Substitutions in a nanobody against Cas2

The target was the CRISPR-associated endoribonuclease Cas2 from Porphyromonas: MSSKILIAYDISSHRCRQRVAKSLENYGIRVNKSVFICTIKTENQLNSLLDTFRPIISRKDSLFILPLCSRCYANAWFEEKKYSPKSRRKRKTKII

The starting binder was this nanobody, numbered sequentially along its chain: QVQLQESGGGLVQAGGSLRLSCAASGRTSNLQAIGWFRQAPGKEREFVATIFSFMNSKYYTDSVKGRFTISRDNAKNTVYLQMNSLKPDDTAVYYCAAGRIIRVNFDYPDRWQYWGQGTQVTVSS

Computed backbone of the complex, before any changes:
Amino acid sequence: MSSKILIAYDISSHRCRQRVAKSLENYGIRVNKSVFICTIKTENQLNSLLDTFRPIISRKDSLFILPLCSRCYANAWFEEKKYSPKSRRKRKTKII
Amino acid sequence: QVQLQESGGGLVQAGGSLRLSCAASGRTSNLQAIGWFRQAPGKEREFVATIFSFMNSKYYTDSVKGRFTISRDNAKNTVYLQMNSLKPDDTAVYYCAAGRIIRVNFDYPDRWQYWGQGTQVTVSS
Repeated sequence: MSSKILIAYDISSHRCRQRVAKSLENYGIRVNKSVFICTIKTENQLNSLLDTFRPIISRKDSLFILPLCSRCYANAWFEEKKYSPKSRRKRKTKII
Repeated sequence: QVQLQESGGGLVQAGGSLRLSCAASGRTSNLQAIGWFRQAPGKEREFVATIFSFMNSKYYTDSVKGRFTISRDNAKNTVYLQMNSLKPDDTAVYYCAAGRIIRVNFDYPDRWQYWGQGTQVTVSS
């Protein structure tokens, strides 16, 4: 099992949604509007993530975690964000 | 497609211990979380503890931290809840629950897909 996880969310409050997205940038990269691929290597890191996000989201909100195997992550397709002028690869991120 | 069977409930004096078991059968390979809820008479079902397949990470509600320990025996597809230093407030029907996705708002019962029938725990003073 790799240290990569996919996090996807559906959060009603705009303010809470922005807080979650901003915090997730500390754990990984955004690969779609409400989807991040993050690196979590230890139980303590996972629990810190849970403690950070649980008080932000409500009962009606959804935030879930999908662990990614190393092969699944290595073969993932996603569009590259335009943060680097040398980026030439174009990939479509698929969530299976 | 997943069946959960709880066992190990009973009557115990305050300060005592019990170990609950939750045996999972059926299509269990894709379960990502197994946990425990409890329901006291006249109250809503409340979260107690969970163990995730990811890193065997464990999470406990505050009122049971330090007293309860959740663990897993993968060979038996069984999750245990060791309950120590029991208090009368722990009296409830304990339910095992399972889900195929790790959810951050796992406190809420409607986020869990599979449920056992429950086992009674009674803690006398």

All structures and outcomes here came from computer predictions, with nothing measured in an assay.

The first mutant, I101L, changed a CDR3 isoleucine that lay against the target's Phe64. Its predicted effect on binding was neutral, so the starting design remained the parent, the best design so far. Leucine kept the contact, probably because it offered a similar hydrophobic surface.

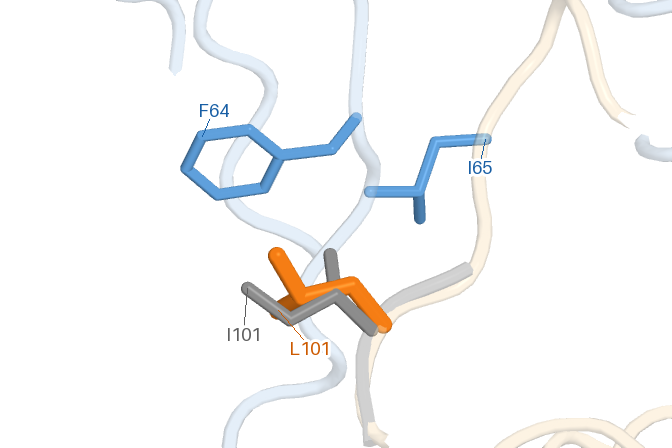
I101L near target Phe64 and Ile65, with the old side chain gray, the new one orange and target residues blue. Dashes in these pictures mark polar contacts in a single prediction; the discussion ignores those that don't recur across predictions.

S57N replaced a CDR2 serine that touched target Glu43. It was expected to leave affinity intact and was not kept. Asparagine also reached target Leu46 and hydrogen-bonded to Asn47, but these additions apparently counted for little.

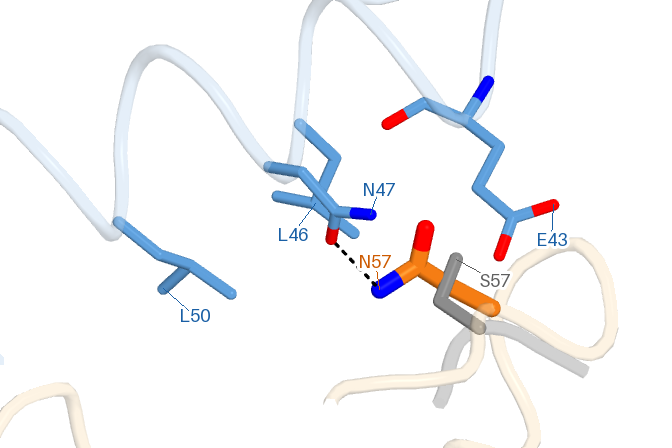
S57N with target Glu43, Leu46, Asn47 and Leu50.

P109E altered a CDR3 proline with no stable contact to the target. The modelled mutant bound about as well as the parent, which was retained. Glutamate found no lasting partner either, suggesting that this side chain lay outside the working interface.

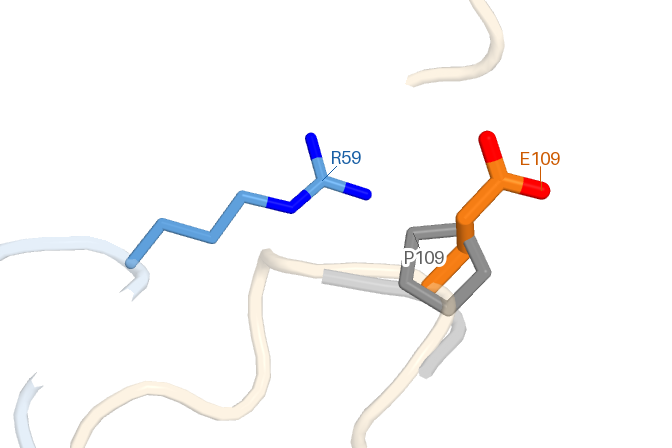
P109E near target Arg59.

I102S changed a CDR3 isoleucine that rested on target Ile65 and Pro67 and shared a backbone hydrogen bond with Ile65. The predicted effect was strongly unfavorable, and the mutant was dropped. It could not be placed reliably on the target, so its contacts were unknown. Serine has the same backbone bonding groups, but its small polar side chain may have given too little support against the target's strand.

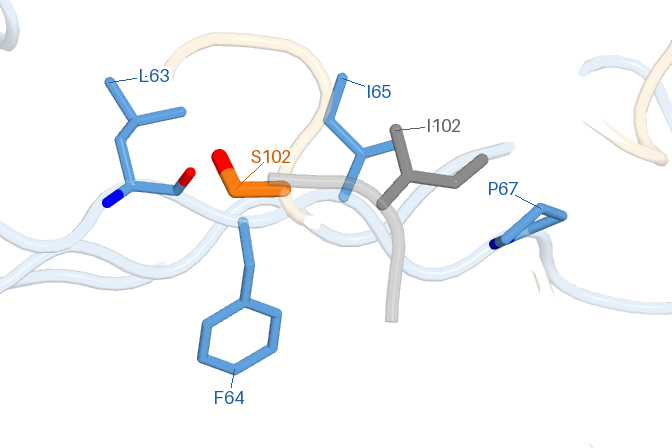
I102S laid onto the parent's pose, with target Leu63, Phe64, Ile65 and Pro67.

S57Y returned to the serine beside target Glu43. It was expected to raise affinity, and this mutant became the parent. Tyrosine lay along the target helix, touching Glu43, Leu46, Asn47 and Leu50 and hydrogen-bonding to Asn47, while binder Phe52 shifted from Leu50 to Leu46. Asparagine had also bonded to Asn47, so the gain more likely came from the ring's broader coverage, extending to Leu50.

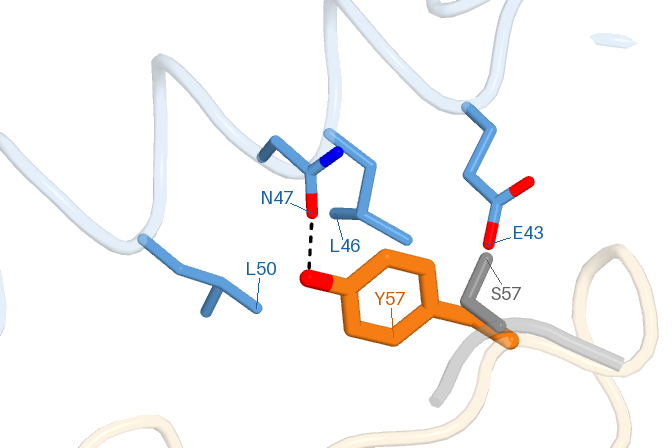
S57Y with target Glu43, Leu46, Asn47 and Leu50.

I101V shortened the isoleucine on target Phe64. The modelled mutant bound more favorably than the parent and replaced it, carrying S57Y + I101V forward. Valine still touched Phe64, and Gln32 in the binder's CDR1 now reached target Leu66. The smaller side chain perhaps let the neighboring loop settle closer, which leucine, as large as isoleucine, had not done.

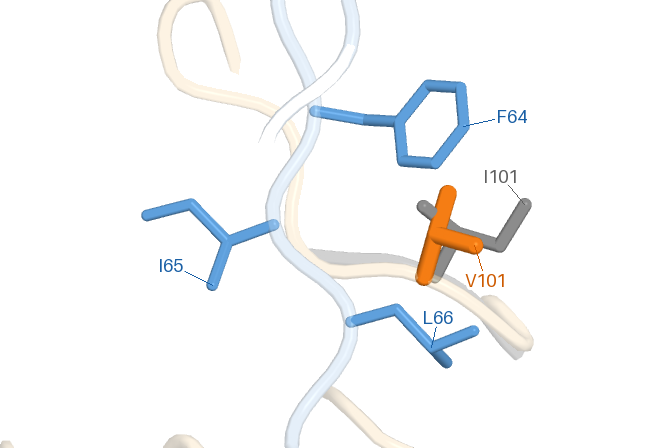
I101V with target Phe64, Ile65 and Leu66.

D107P replaced a CDR3 aspartate that formed a salt bridge with target Arg54. Its computed effect on binding was unfavorable, and it was set aside. Proline made no stable contact, and binder Val104 lost a backbone hydrogen bond involving Arg54. The missing charge pair was a likely cause, although proline could also have strained the loop.

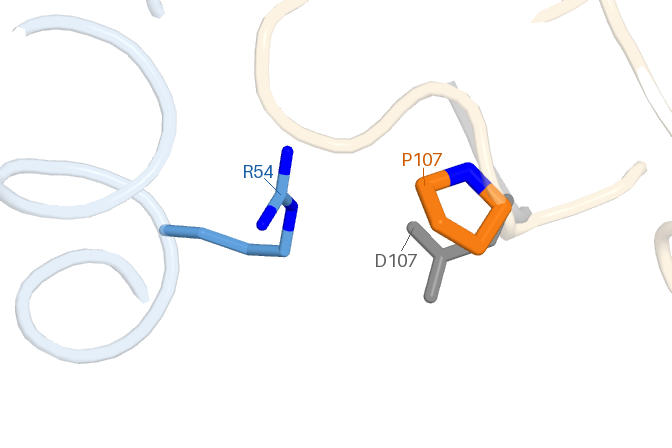
D107P beside target Arg54.

M55F changed a CDR2 methionine that touched target Thr42 and Glu43. Affinity was expected to hold steady, and the parent stood. Phenylalanine spread further, onto target Ile40, Lys41 and Leu46, but binder Phe52 lost Leu46. The ring may have traded one contact for another.

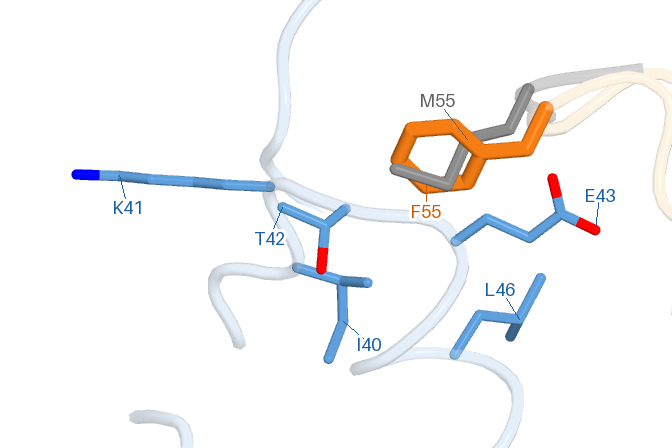
M55F with target Ile40, Lys41, Thr42, Glu43 and Leu46.

V101R substituted arginine for the valine on target Phe64. The mutant was predicted to bind less favorably than the parent, so valine stayed. Arginine still reached Phe64, but binder Arg111 lost its hydrogen bonds to the backbone of target Lys60 and Asp61. A long, charged side chain probably suited this hydrophobic spot poorly and disturbed the rest of CDR3.

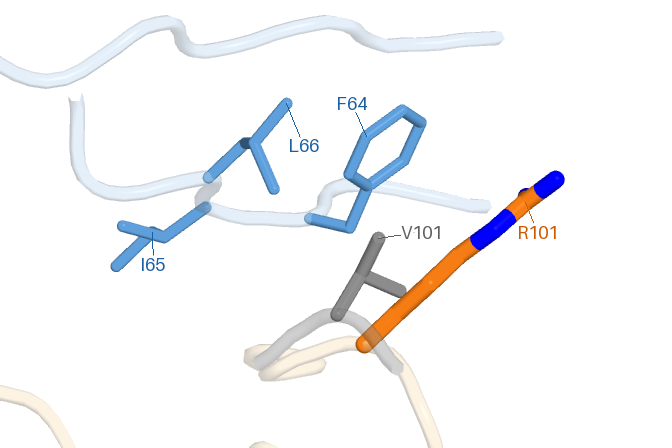
V101R with target Phe64, Ile65 and Leu66.

M55Y revisited the methionine against target Thr42 and Glu43. The predicted effect was negligible, and methionine was retained. Tyrosine kept those contacts, added target Met1 and Ile40, and hydrogen-bonded to the backbone of Ile40 and Lys41. Binder Phe52 again lost Leu46, and the new bonds may merely have replaced bonds to water.

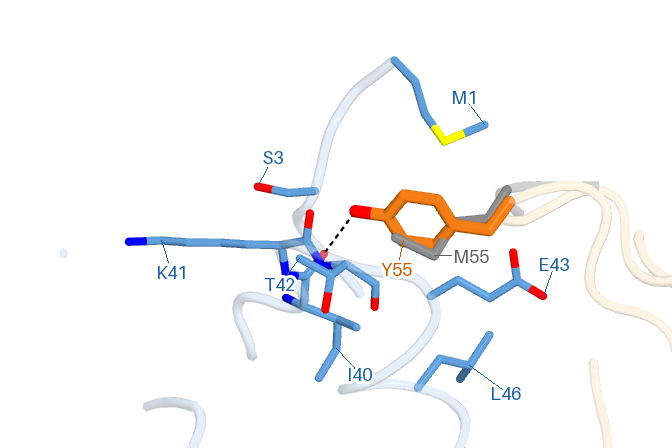
M55Y with target Met1, Ile40, Lys41, Thr42 and Glu43.

D110W replaced a CDR3 aspartate salt-bridged to target Arg59. It was expected to leave affinity much as it was and was not adopted. Tryptophan lay against Arg59 instead, while binder Arg111 lost its bond to that residue's backbone and gained contact with target Ser62. Aromatic rings can pair well with arginine, which plausibly made up for the lost charge pair.

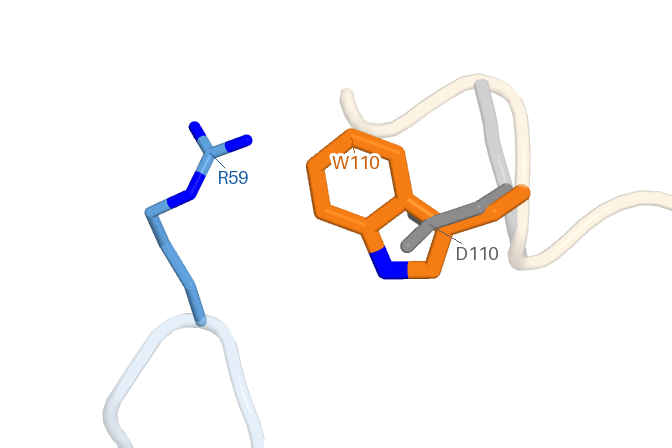
D110W beside target Arg59.

D107V again changed the aspartate paired with target Arg54. The mutant was computed to bind less favorably than the parent and was discarded. Valine had no lasting contact, and binder Val104 lost its backbone bond involving Arg54, while binder Phe106 lost its contact with that arginine. Since valine and proline both cost predicted affinity, the salt bridge itself seemed important, perhaps also holding Arg54 in place for its neighbors.

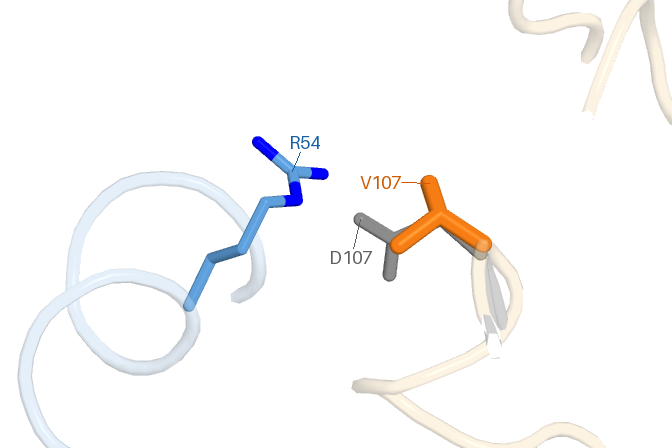
D107V beside target Arg54.

M55H put histidine in place of the methionine touching target Thr42 and Glu43. Its computed effect on binding was strongly unfavorable, and the parent was kept. Histidine left both residues and touched only target Met1, while binder Gln32 lost target Leu66. Phenylalanine and tyrosine had been tolerated, so the trouble was probably that this smaller, more polar ring could not hold the patch.

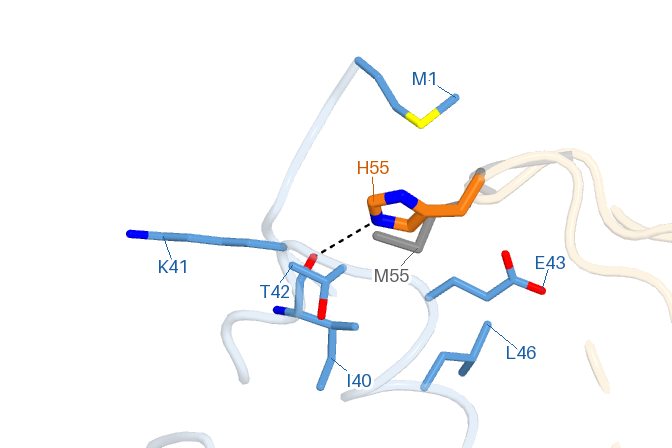
M55H with target Met1, Ile40, Lys41, Thr42, Glu43 and Leu46.

Y57H changed the tyrosine that covered target Glu43, Leu46, Asn47 and Leu50 and bonded to Asn47. It was expected to lower affinity sharply, so tyrosine stayed. Histidine hydrogen-bonded to Glu43 and Asn47 and still touched Leu46, but missed Leu50. As with asparagine, polar bonds seemed no substitute for tyrosine's reach, though the contacts did not fully explain so large a drop.

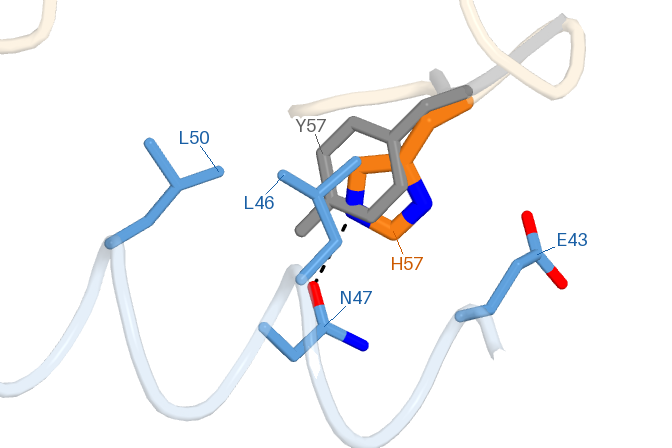
Y57H with target Glu43, Leu46, Asn47 and Leu50.

R103Y replaced a CDR3 arginine that hydrogen-bonded to target Ser62. This mutant was predicted to bind more favorably and became the parent, now S57Y + I101V + R103Y. Tyrosine gave up the bond and rested against target Ser62 and Phe64. Aromatic contact with Phe64 likely outweighed the contacts shed nearby, by binder Ile102 with target Ile65 and by binder Val104 with target Phe53 and Arg54.

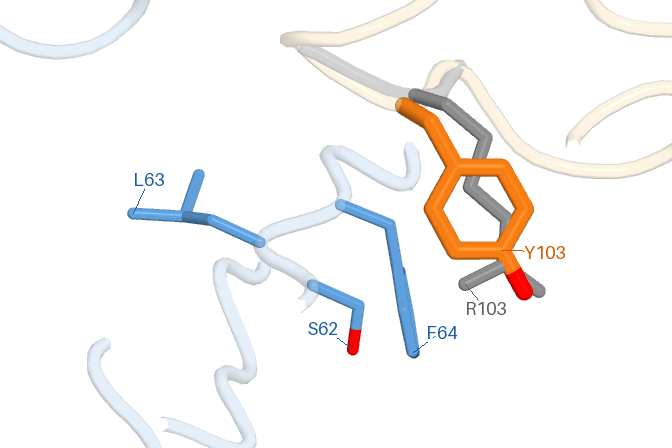
R103Y with target Ser62, Leu63 and Phe64.

V104Y enlarged a CDR3 valine that sat among target Leu50, Ile57 and Leu63, with backbone hydrogen bonds involving Arg54 and Leu63. The predicted effect was strongly unfavorable, and valine was retained. Tyrosine lost Leu50, reached target Phe53 and Arg54, and bonded to the backbone of Ile57 and Ser58. Meanwhile binder Tyr103 lost target Ser62, and binder Asn105 lost target Ile57 and Ser58. The ring was probably too bulky for the pocket and displaced its neighbors.

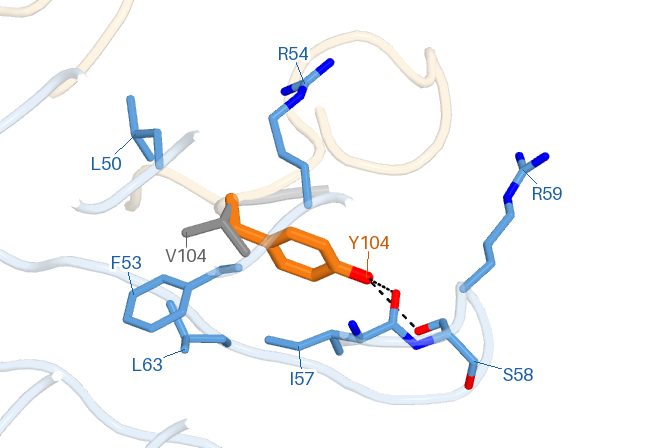
V104Y with target Leu50, Phe53, Arg54, Ile57, Ser58 and Leu63.

The best design overall carried S57Y + I101V + R103Y and was predicted to bind far better than the start, with a confidently modelled interface: QVQLQESGGGLVQAGGSLRLSCAASGRTSNLQAIGWFRQAPGKEREFVATIFSFMNYKYYTDSVKGRFTISRDNAKNTVYLQMNSLKPDDTAVYYCAAGRVIYVNFDYPDRWQYWGQGTQVTVSS

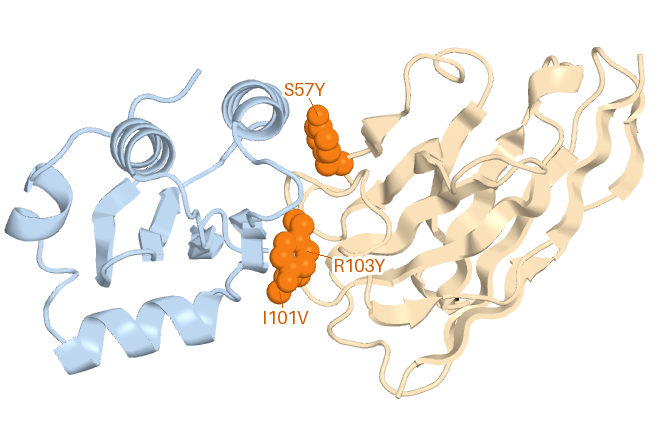
The final complex, with the target pale blue, the binder pale orange and the substituted side chains as orange spheres.

Against this target, the predictions favored a CDR3 that paired with the Ser62 to Pro67 strand through the backbones of binder Ile102 and Val104. They favored compact hydrophobic side chains there, with valine at 101, isoleucine at 102 and valine at 104, and a tyrosine at 103 against target Phe64. In CDR2, they favored tyrosine at 57 across the target helix, and methionine or a large aromatic at 55, next to the unvaried binder Phe54 on target Ile5, Ile40, Leu46 and Pro67. Binder position 107 did best with aspartate opposite target Arg54, whereas 109 and 110 tolerated the changes tried. The models argued against arginine at binder position 101, serine at 102, a bulky ring at 104, histidine at 55 or 57, and loss of the charge at 107. Extra hydrogen bonds alone were a poor guide to predicted affinity.